Scientist: The target is an SCP2 domain-containing protein from Pseudomonadota.

Target sequence: MSINRQQARQRLEDMAAALDRTPYIVRMGRLFNETVLIEIDGNEFYLAFDKGRVAEIKEGPSKKVPWRFALRAQGQALWEFWQPLPRPGYHDIFGLVKYGYGRIDGDILILVKNLRFFKEFMALGRQEANP

Starting binder sequence: MKKLKMKIDFNKPNSPIGYLPLKDGKSIAVSYSKDDEGTGISEITILTFKTKNGKSTLLEAFTYVKFYPTKEEVIEIVKDFLKEKGVEAEVVEN

Here is the predicted structure of the unmutated complex.
């Protein structure tokens, strides 16, 4: 099953709320104050982080929102990644890049500096199944 | 034949602890994340990326999860990765 734009927006909102409830992840990202572009099947979402929390989510398209790095992925692949027990090849967000389901570009060194924070944030979607 | 060297600096929290430029705009970076909750669980991730015309794209990332790893264990993980990728390089603590 794939994820439509409304479901993607809701999933990202739920992940932001879950982040607020998860102090150890916020602490990992305490110095992270960047905007990340998450693009799902071409639907663009700009997540502005403030000290390890999501302060704002803007929907694109936009040429005016600055971002430091992007994760661009097939909606079906992210849906599989966000299942409680993802199938082989979908359990690691970087595995999506390895198998061609996703692409990460931009300031990769900023990603590397905040790698575990970003991985833990993305995995918060596993606890936020569709209503 | 000039041998590459990756210096690992364990005193750079929240920064790549190691970086190695390669041919054709490729680079390898090492991320080391210790859990400051006291669990002893650390993640070592080795990322390969390519920079072209000032833009970088991630090519791959491999994560190793270790319980209370020593500095020598981290260095050995990096050495093994470089060997597996056919990258001839020394790995030393800075």
């Amino acid at each position: 099953m794939s994820i439509n734009r409304q479901q993607a927006r809701q999933r990202l909102e739920d992940m932001a709320a879950a982040l607020d409830r998860t102090p150890y992840i916020v602490r990992m990202g305490r110095l992270f104050n960047e905007t990340v572009l998450i693009e799902i099947d071409g639907n663009e979402f700009y997540l502005a982080f403030d000290k390890g929390r999501v302060a704002e989510i803007k929907e694109g398209p936009s040429k005016k929102v600055p971002w430091r790095f992007a994760l661009r992925a097939q909606g079906q692949a992210l849906w599989e990644f966000w299942q409680p027990l993802p199938r082989p090849g979908y359990h690691d967000i970087f595995g999506l890049v390895k198998y061609g389901y996703g692409r990460i570009d931009g300031d990769i060194l900023i990603l590397v500096k905040n790698l575990r924070f970003f991985k833990e944030f993305m995995a918060l979607g596993r606890q936020e199944a569709n209503p | 034949m000039k041998k590459l060297k990756m210096k690992i600096d364990f005193n750079k929290p929240n920064s790549p602890i190691g970086y190695l430029p390669l041919k054709d705009g490729k680079s390898i970076a090492v991320s080391y994340s210790k859990d400051d909750e006291g669990t002893g669980i650390s993640e070592i991730t080795i990322l390969t990326f390519k920079t072209k015309n000032g833009k970088s794209t991630l090519l791959e990332a491999f994560t190793y999860v270790k319980f209370y790893p020593t500095k020598e264990e981290v260095i050995e993980i990096v050495k093994d990765f470089l060997k597996e990728k056919g990258v001839e390089a020394e790995v030393v603590e800075n």

All structures and binding effects here are computed, and would need experiments to confirm them.

How does the candidate Ser15Met+Ser31Thr+Glu43Tyr+Leu58Met fare?

Colleague: Binder Ser15 grazes target Lys113, and Ser31 contacts target Val112 and Leu115. Glu43 forms salt bridges with target Arg116 and Lys119, while Leu58 rests against target Phe94 and Ile104. The candidate ranks far worse than the start, with no reliable binding pose. Losing the salt bridges may contribute, but no substitution is isolated.

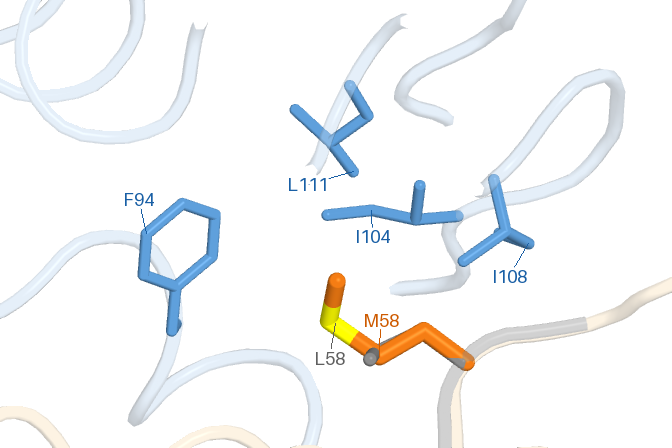
Binder Leu58Met, with the old side chain gray, the new one orange, and target Phe94, Ile104, Ile108 and Leu111 blue. Dashes in these pictures mark polar contacts in a single prediction; a bond that most other predictions lack is treated as absent in the text.

Scientist: What about Glu37Ser+Thr63Trp?

Colleague: Binder loop residue Glu37 touches target Tyr24 and pairs with target Arg27, and Thr63 hydrogen-bonds to target Lys119. The predicted effect is negative. The tryptophan reaches target Asp92 and Phe94, but the serine makes no lasting contact. Perhaps the added packing cannot repay the lost polar interactions.

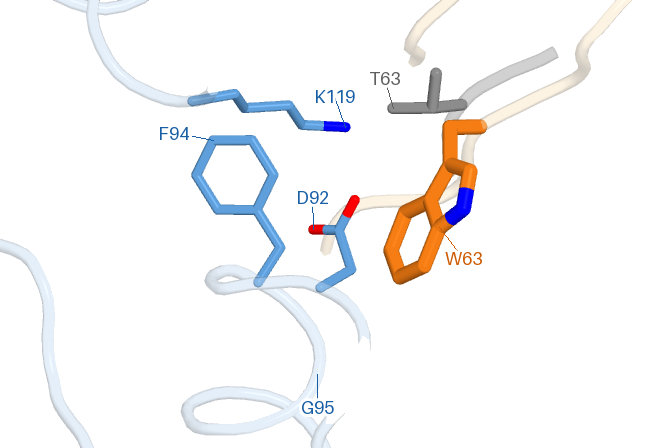
Binder Thr63Trp with target Asp92, Phe94 and Lys119.

Scientist: And Ala61Gly, on the binder's fifth strand?

Colleague: The alanine sits against target Phe94. Removing its methyl group is predicted to be harmless, though it brings no gain. Glycine only brushes that ring, but binder Thr45 and Leu47 now meet it, which may compensate.

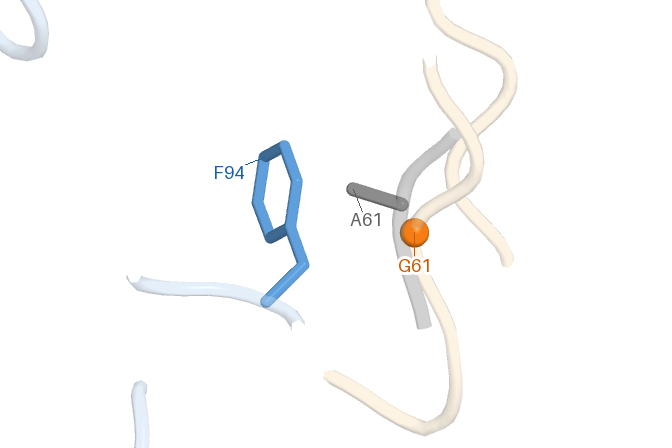
Binder Ala61Gly with target Phe94.

Scientist: What does Leu58Trp do alone?

Colleague: Besides packing against target Phe94 and Ile104, this fifth-strand leucine shares a backbone hydrogen bond with the latter. Predicted affinity decreases sharply, and no dependable pose emerges. The bulky indole probably does not fit where the two backbones must approach closely.

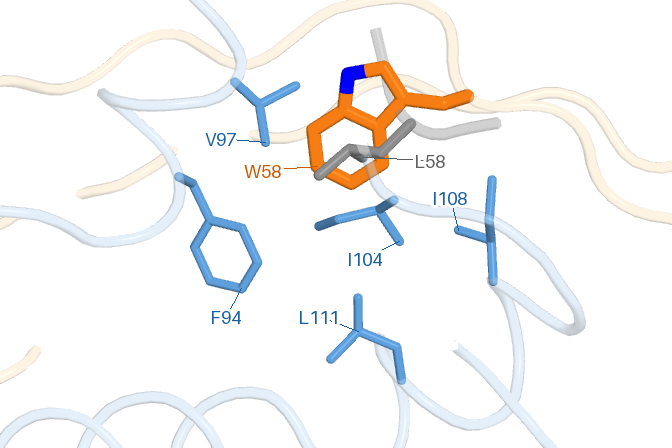
Binder Leu58Trp with target Phe94, Val97, Ile104, Ile108 and Leu111.

Scientist: How about Ser33Gln+Asp35Glu?

Colleague: Binder Ser33 leans on target Arg116, which Asp35 only skims. The ranking is about unchanged. Glutamine keeps the arginine contact and the glutamate finds no steady partner, so extra length seems to add little.

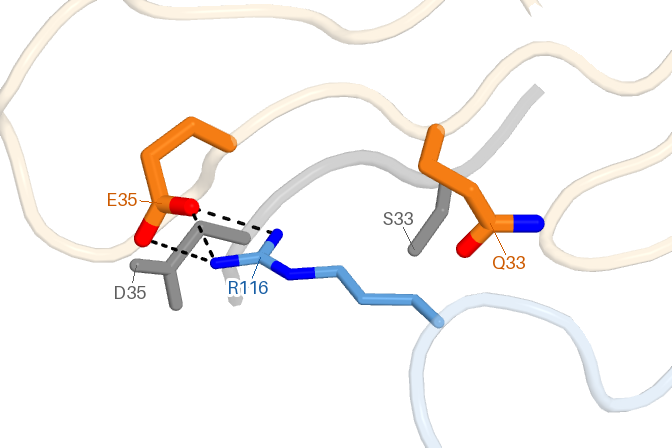
Binder Ser33Gln+Asp35Glu with target Arg116.

Scientist: And Leu59Met?

Colleague: The leucine has only a glancing contact with target Val97. The predicted effect is neutral. Methionine touches it just as lightly, suggesting a peripheral position where either hydrophobic side chain serves.

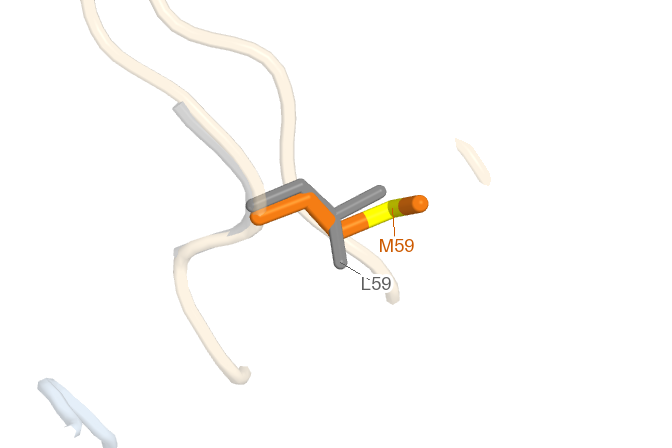
Binder Leu59Met, with no target residue close enough to draw.

Scientist: What happens with Ser15Asn+Thr45Ser+Phe49Tyr+Leu58Pro?

Colleague: Binder Ser15 lies near target Lys113, Thr45 meets target Leu115, Phe49 covers target Ile108 and Leu109, and Leu58 holds target Phe94 and Ile104. This is predicted to be very harmful, leaving the binder's placement uncertain. Proline is a plausible cause, since it lacks the amide hydrogen used in strand pairing, though the other substitutions may contribute.

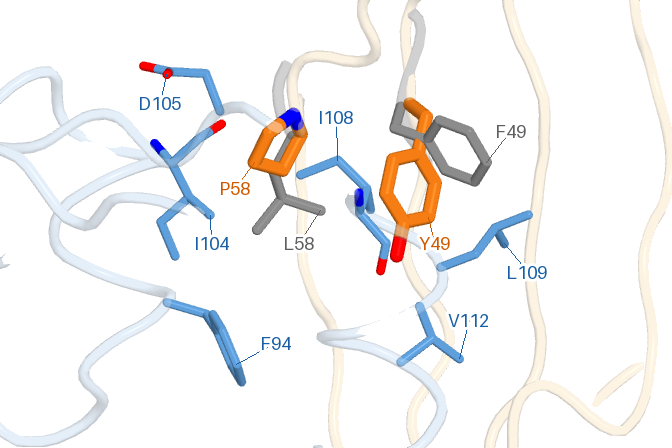
Binder Phe49Tyr+Leu58Pro laid onto the earlier pose, with target Phe94, Ile104, Ile108 and Leu109.

Scientist: And Glu37Gln+Glu43Arg+Ser56Arg+Phe62Leu?

Colleague: The glutamates pair with target Arg27, Arg116 and Lys119. Binder Ser56 bonds backbone to backbone with target Gly106 and touches target Ile108, while Phe62 grazes target Lys98. The candidate ranks much worse and has no trustworthy pose. An arginine at binder position 43 could repel the basic residues opposite, but that is an inference from a combined change.

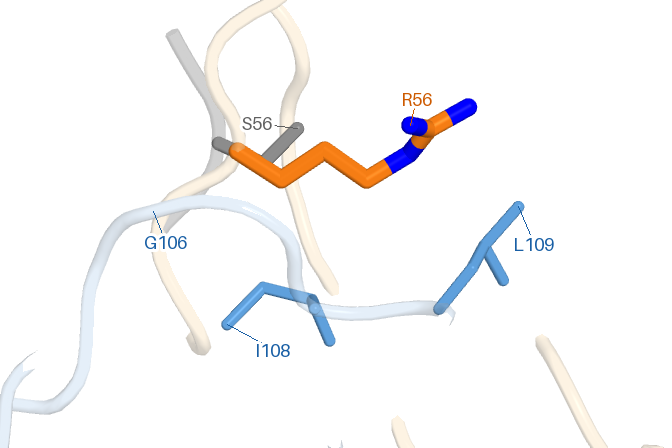
Binder Ser56Arg with target Gly106, Ile108 and Leu109.

Scientist: What about Ala29Gln, on the third strand?

Colleague: The alanine lies against target Val112. Predicted affinity decreases, so the start remains the running best. Glutamine only skims target Ile108, Leu109 and Val112, and binder Phe49 loses target Leu109. A polar amide likely suits this hydrophobic patch poorly.

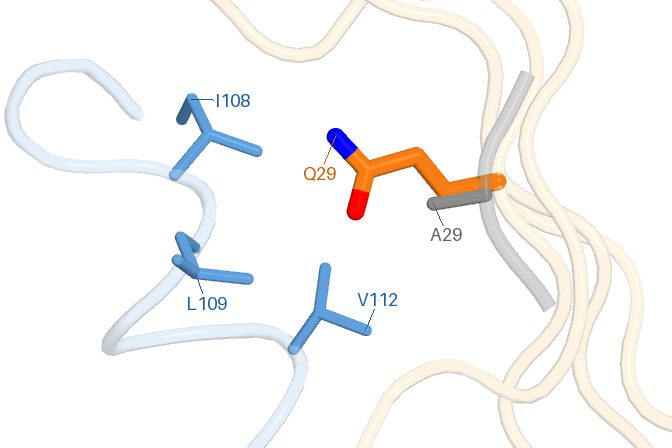
Binder Ala29Gln with target Ile108, Leu109 and Val112.

Scientist: How does Asp36Leu+Lys55Phe compare?

Colleague: Neither original residue has a steady partner on the target. The pair is predicted to be helpful and becomes the running best. The leucine lies along target Arg116, and the phenylalanine settles against target Trp67, Asp105 and Gly106. This added packing apparently outweighs the loss of binder Glu37's salt bridge and Thr63's hydrogen bond, although the credit cannot be divided between the substitutions.

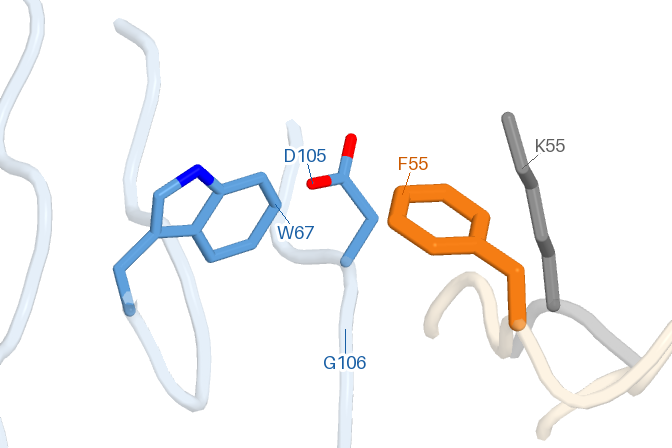
Binder Lys55Phe with target Trp67, Asp105 and Gly106.

Scientist: On that background, what does Ser31Phe+Glu43Gln+Ser56Leu+Thr57Tyr do?

Colleague: Binder Ser31 touches target Leu115, Glu43 bridges target Arg116 and Lys119, Ser56 meets target Gly106 and Ile108, and Thr57 hydrogen-bonds to target Arg103. The predicted effect is strongly negative, with no well-defined pose. The larger side chains may crowd the interface just as the glutamate's charge disappears.

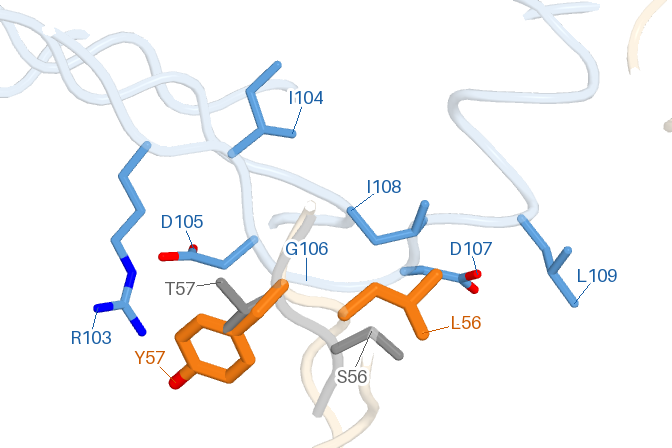
Binder Ser56Leu+Thr57Tyr laid onto the earlier pose, with target Arg103, Gly106 and Ile108.

Scientist: And Pro16Leu+Leu36Ile+Ser56Gly+Phe81Tyr?

Colleague: Binder Pro16 contacts target Val112, Leu36 contacts target Arg116, and Ser56 meets target Gly106 and Ile108. Phe81, in the binder's helix, has no stable target contact. Predicted affinity increases, and all four substitutions carry forward.

The new leucine spans target Val112 and Lys113, isoleucine keeps the arginine contact, and glycine retains the backbone bond without packing against target Ile108. The tyrosine stays unengaged. Binder Tyr19 now reaches target Ile108, and Phe49 trades target Leu109 for Leu111 and Val112. The sheet may sit more snugly on this helix, though no single substitution can be credited.

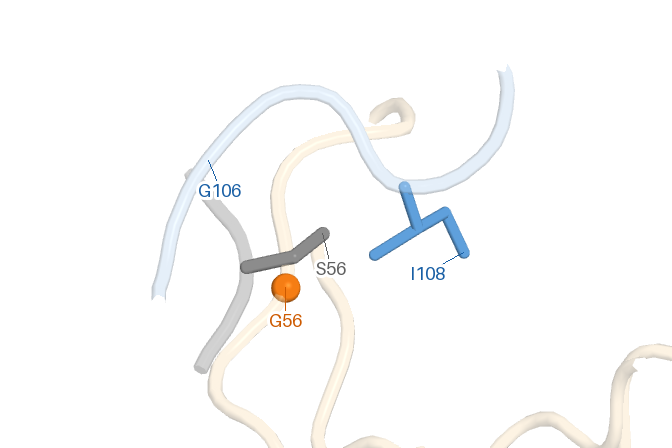
Binder Ser56Gly with target Gly106 and Ile108.

Scientist: What about Ala29Leu+Val30Phe+Ile36Tyr+Glu37Phe?

Colleague: Binder Ala29 and, faintly, Val30 touch target Val112. Ile36 meets target Arg116, and Glu37 meets target Tyr24. The candidate ranks about level with the running best and is not kept.

The leucine reaches target Ile108 and Val112, while Phe30 finds no partner. Binder Tyr36 and Phe37 both lie against target Tyr24, and the new tyrosine hydrogen-bonds to target Arg27. Losses elsewhere, including binder Glu43's bridge to target Arg116, may cancel these gains. That leucine is tolerated at position 29 hints that glutamine's problem is polarity more than size.

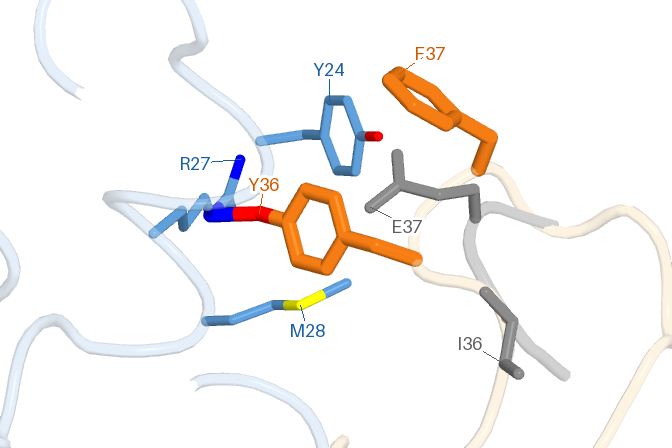
Binder Ile36Tyr+Glu37Phe, with the old binder laid onto the new pose beside target Tyr24, Arg27 and Met28.

Scientist: How does Phe49Glu fare?

Colleague: This fourth-strand ring nestles among target Ile108, Leu111 and Val112. Replacing it is predicted to be severely harmful, and the binder can no longer be placed reliably. Glutamate would give up the ring's packing and put a charge against nonpolar side chains, where shedding water is costly.

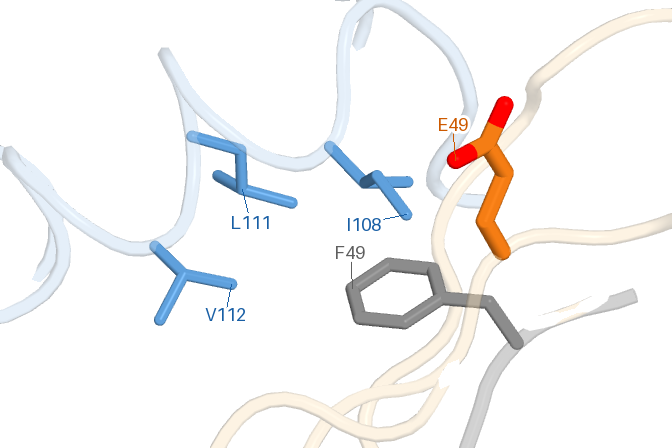
Binder Phe49Glu laid onto the earlier pose, with target Ile108, Leu111 and Val112.

Scientist: And Phe62Lys?

Colleague: In the running best, this fifth-strand ring has no persistent target contact. The candidate ranks better and becomes the running best. Lysine has no such contact either. Elsewhere, binder Leu16 and Phe49 gain target Leu109, and Leu47 trades target Leu115 for Phe94, while binder Tyr19 and Ile36 lose target Ile108 and Arg116, respectively. These shifts do not clearly explain the improvement.

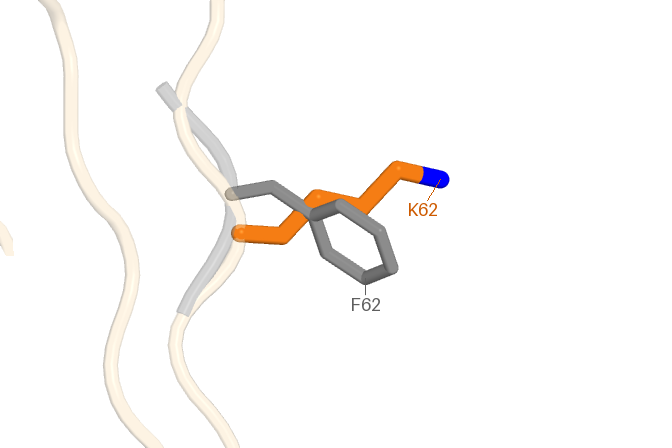
Binder Phe62Lys, with no target residue near enough to draw.

Scientist: What does Leu16Val do?

Colleague: From the second strand, the leucine spans target Leu109, Val112 and Lys113. The predicted effect is negative. Valine keeps the latter two but misses Leu109, and binder Leu47 loses target Phe94. The shorter side chain probably lacks the reach to cover this stretch of helix.

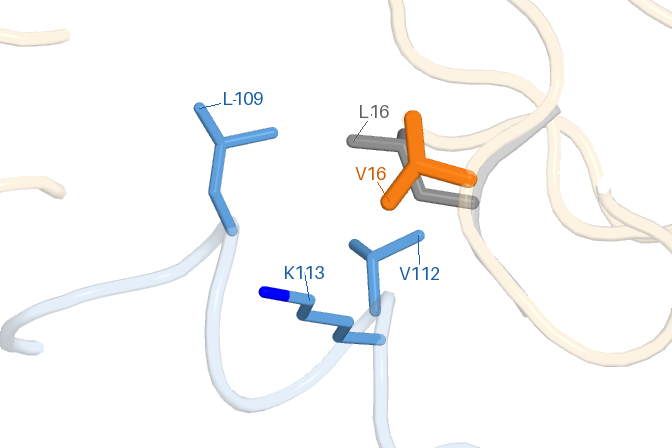
Binder Leu16Val with target Leu109, Val112 and Lys113.

Scientist: How about Glu37Leu?

Colleague: The glutamate rests on target Tyr24. Predicted affinity is essentially unchanged. Leucine makes the same contact, so a charge seems unnecessary here in this background.

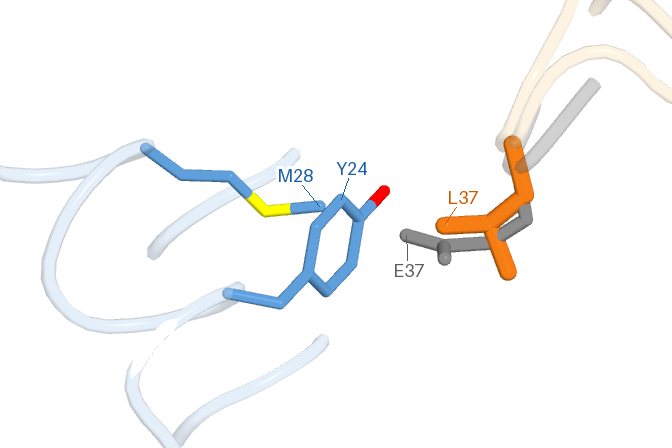
Binder Glu37Leu with target Tyr24 and Met28.

Scientist: And Leu16Met+Tyr19Val?

Colleague: Binder Leu16 covers target Leu109, Val112 and Lys113, and Tyr19 also touches target Leu109. The pair is predicted to be harmless but does not displace the running best. Methionine keeps the leucine's contacts, consistent with reach mattering. Valine scarcely meets target Leu109, a loss perhaps offset by new hydrogen bonds from binder Ser15 to the target backbone at Val112 and Lys113.

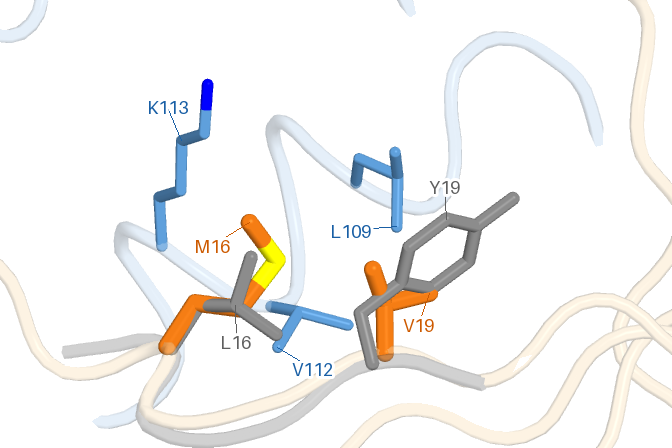
Binder Leu16Met+Tyr19Val with target Leu109, Val112 and Lys113.

Scientist: Which design is best overall?

Colleague: The one carrying Pro16Leu+Asp36Ile+Lys55Phe+Ser56Gly+Phe62Lys+Phe81Tyr. It ranks far better than the start, and its interface is predicted with confidence.

Final sequence: MKKLKMKIDFNKPNSLIGYLPLKDGKSIAVSYSKDIEGTGISEITILTFKTKNGFGTLLEAKTYVKFYPTKEEVIEIVKDYLKEKGVEAEVVEN

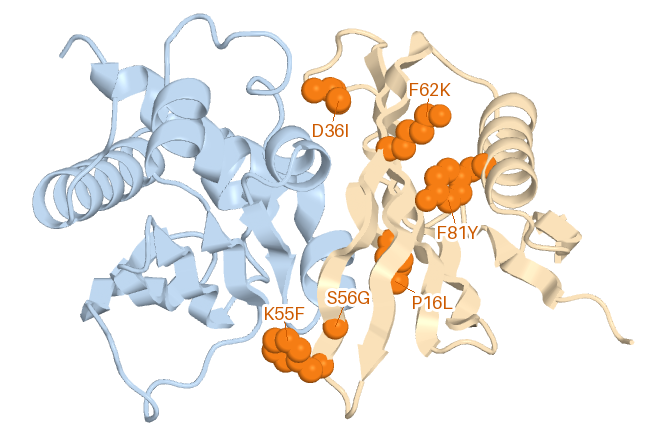
The whole final complex, with the target pale blue, the binder pale orange, and side chains that differ from the start as orange spheres.

Scientist: What does this target want from a binder?

Colleague: The predictions favor a sheet that bonds to the target's backbone and covers the hydrophobic surface beside it. Binder positions 56 and 58 supply the backbone bonds, to target Gly106 and Ile104. A small residue is favored at 56, and leucine at 58, which joins binder Leu47 and Ala61 around target Phe94.

Against target Ile108, Leu109 and Val112, the preferred binder residues are phenylalanine at 49, a long nonpolar side chain such as leucine or methionine at 16, and a nonpolar one at 29. Glutamate at 43, facing target Arg116 and Lys119, and phenylalanine at 55, against target Trp67, also look favorable, though only combined substitutions support them. Lysine is preferred to phenylalanine at 62 for unclear reasons, while positions 37 and 59 tolerate some change.

The predictions argue against a negative charge at 49, tryptophan at 58, glutamine at 29 and shortening 16 to valine. Every candidate that replaces binder Glu43 or Leu58, or enlarges position 56, ranks far worse, although most of those carry other substitutions too.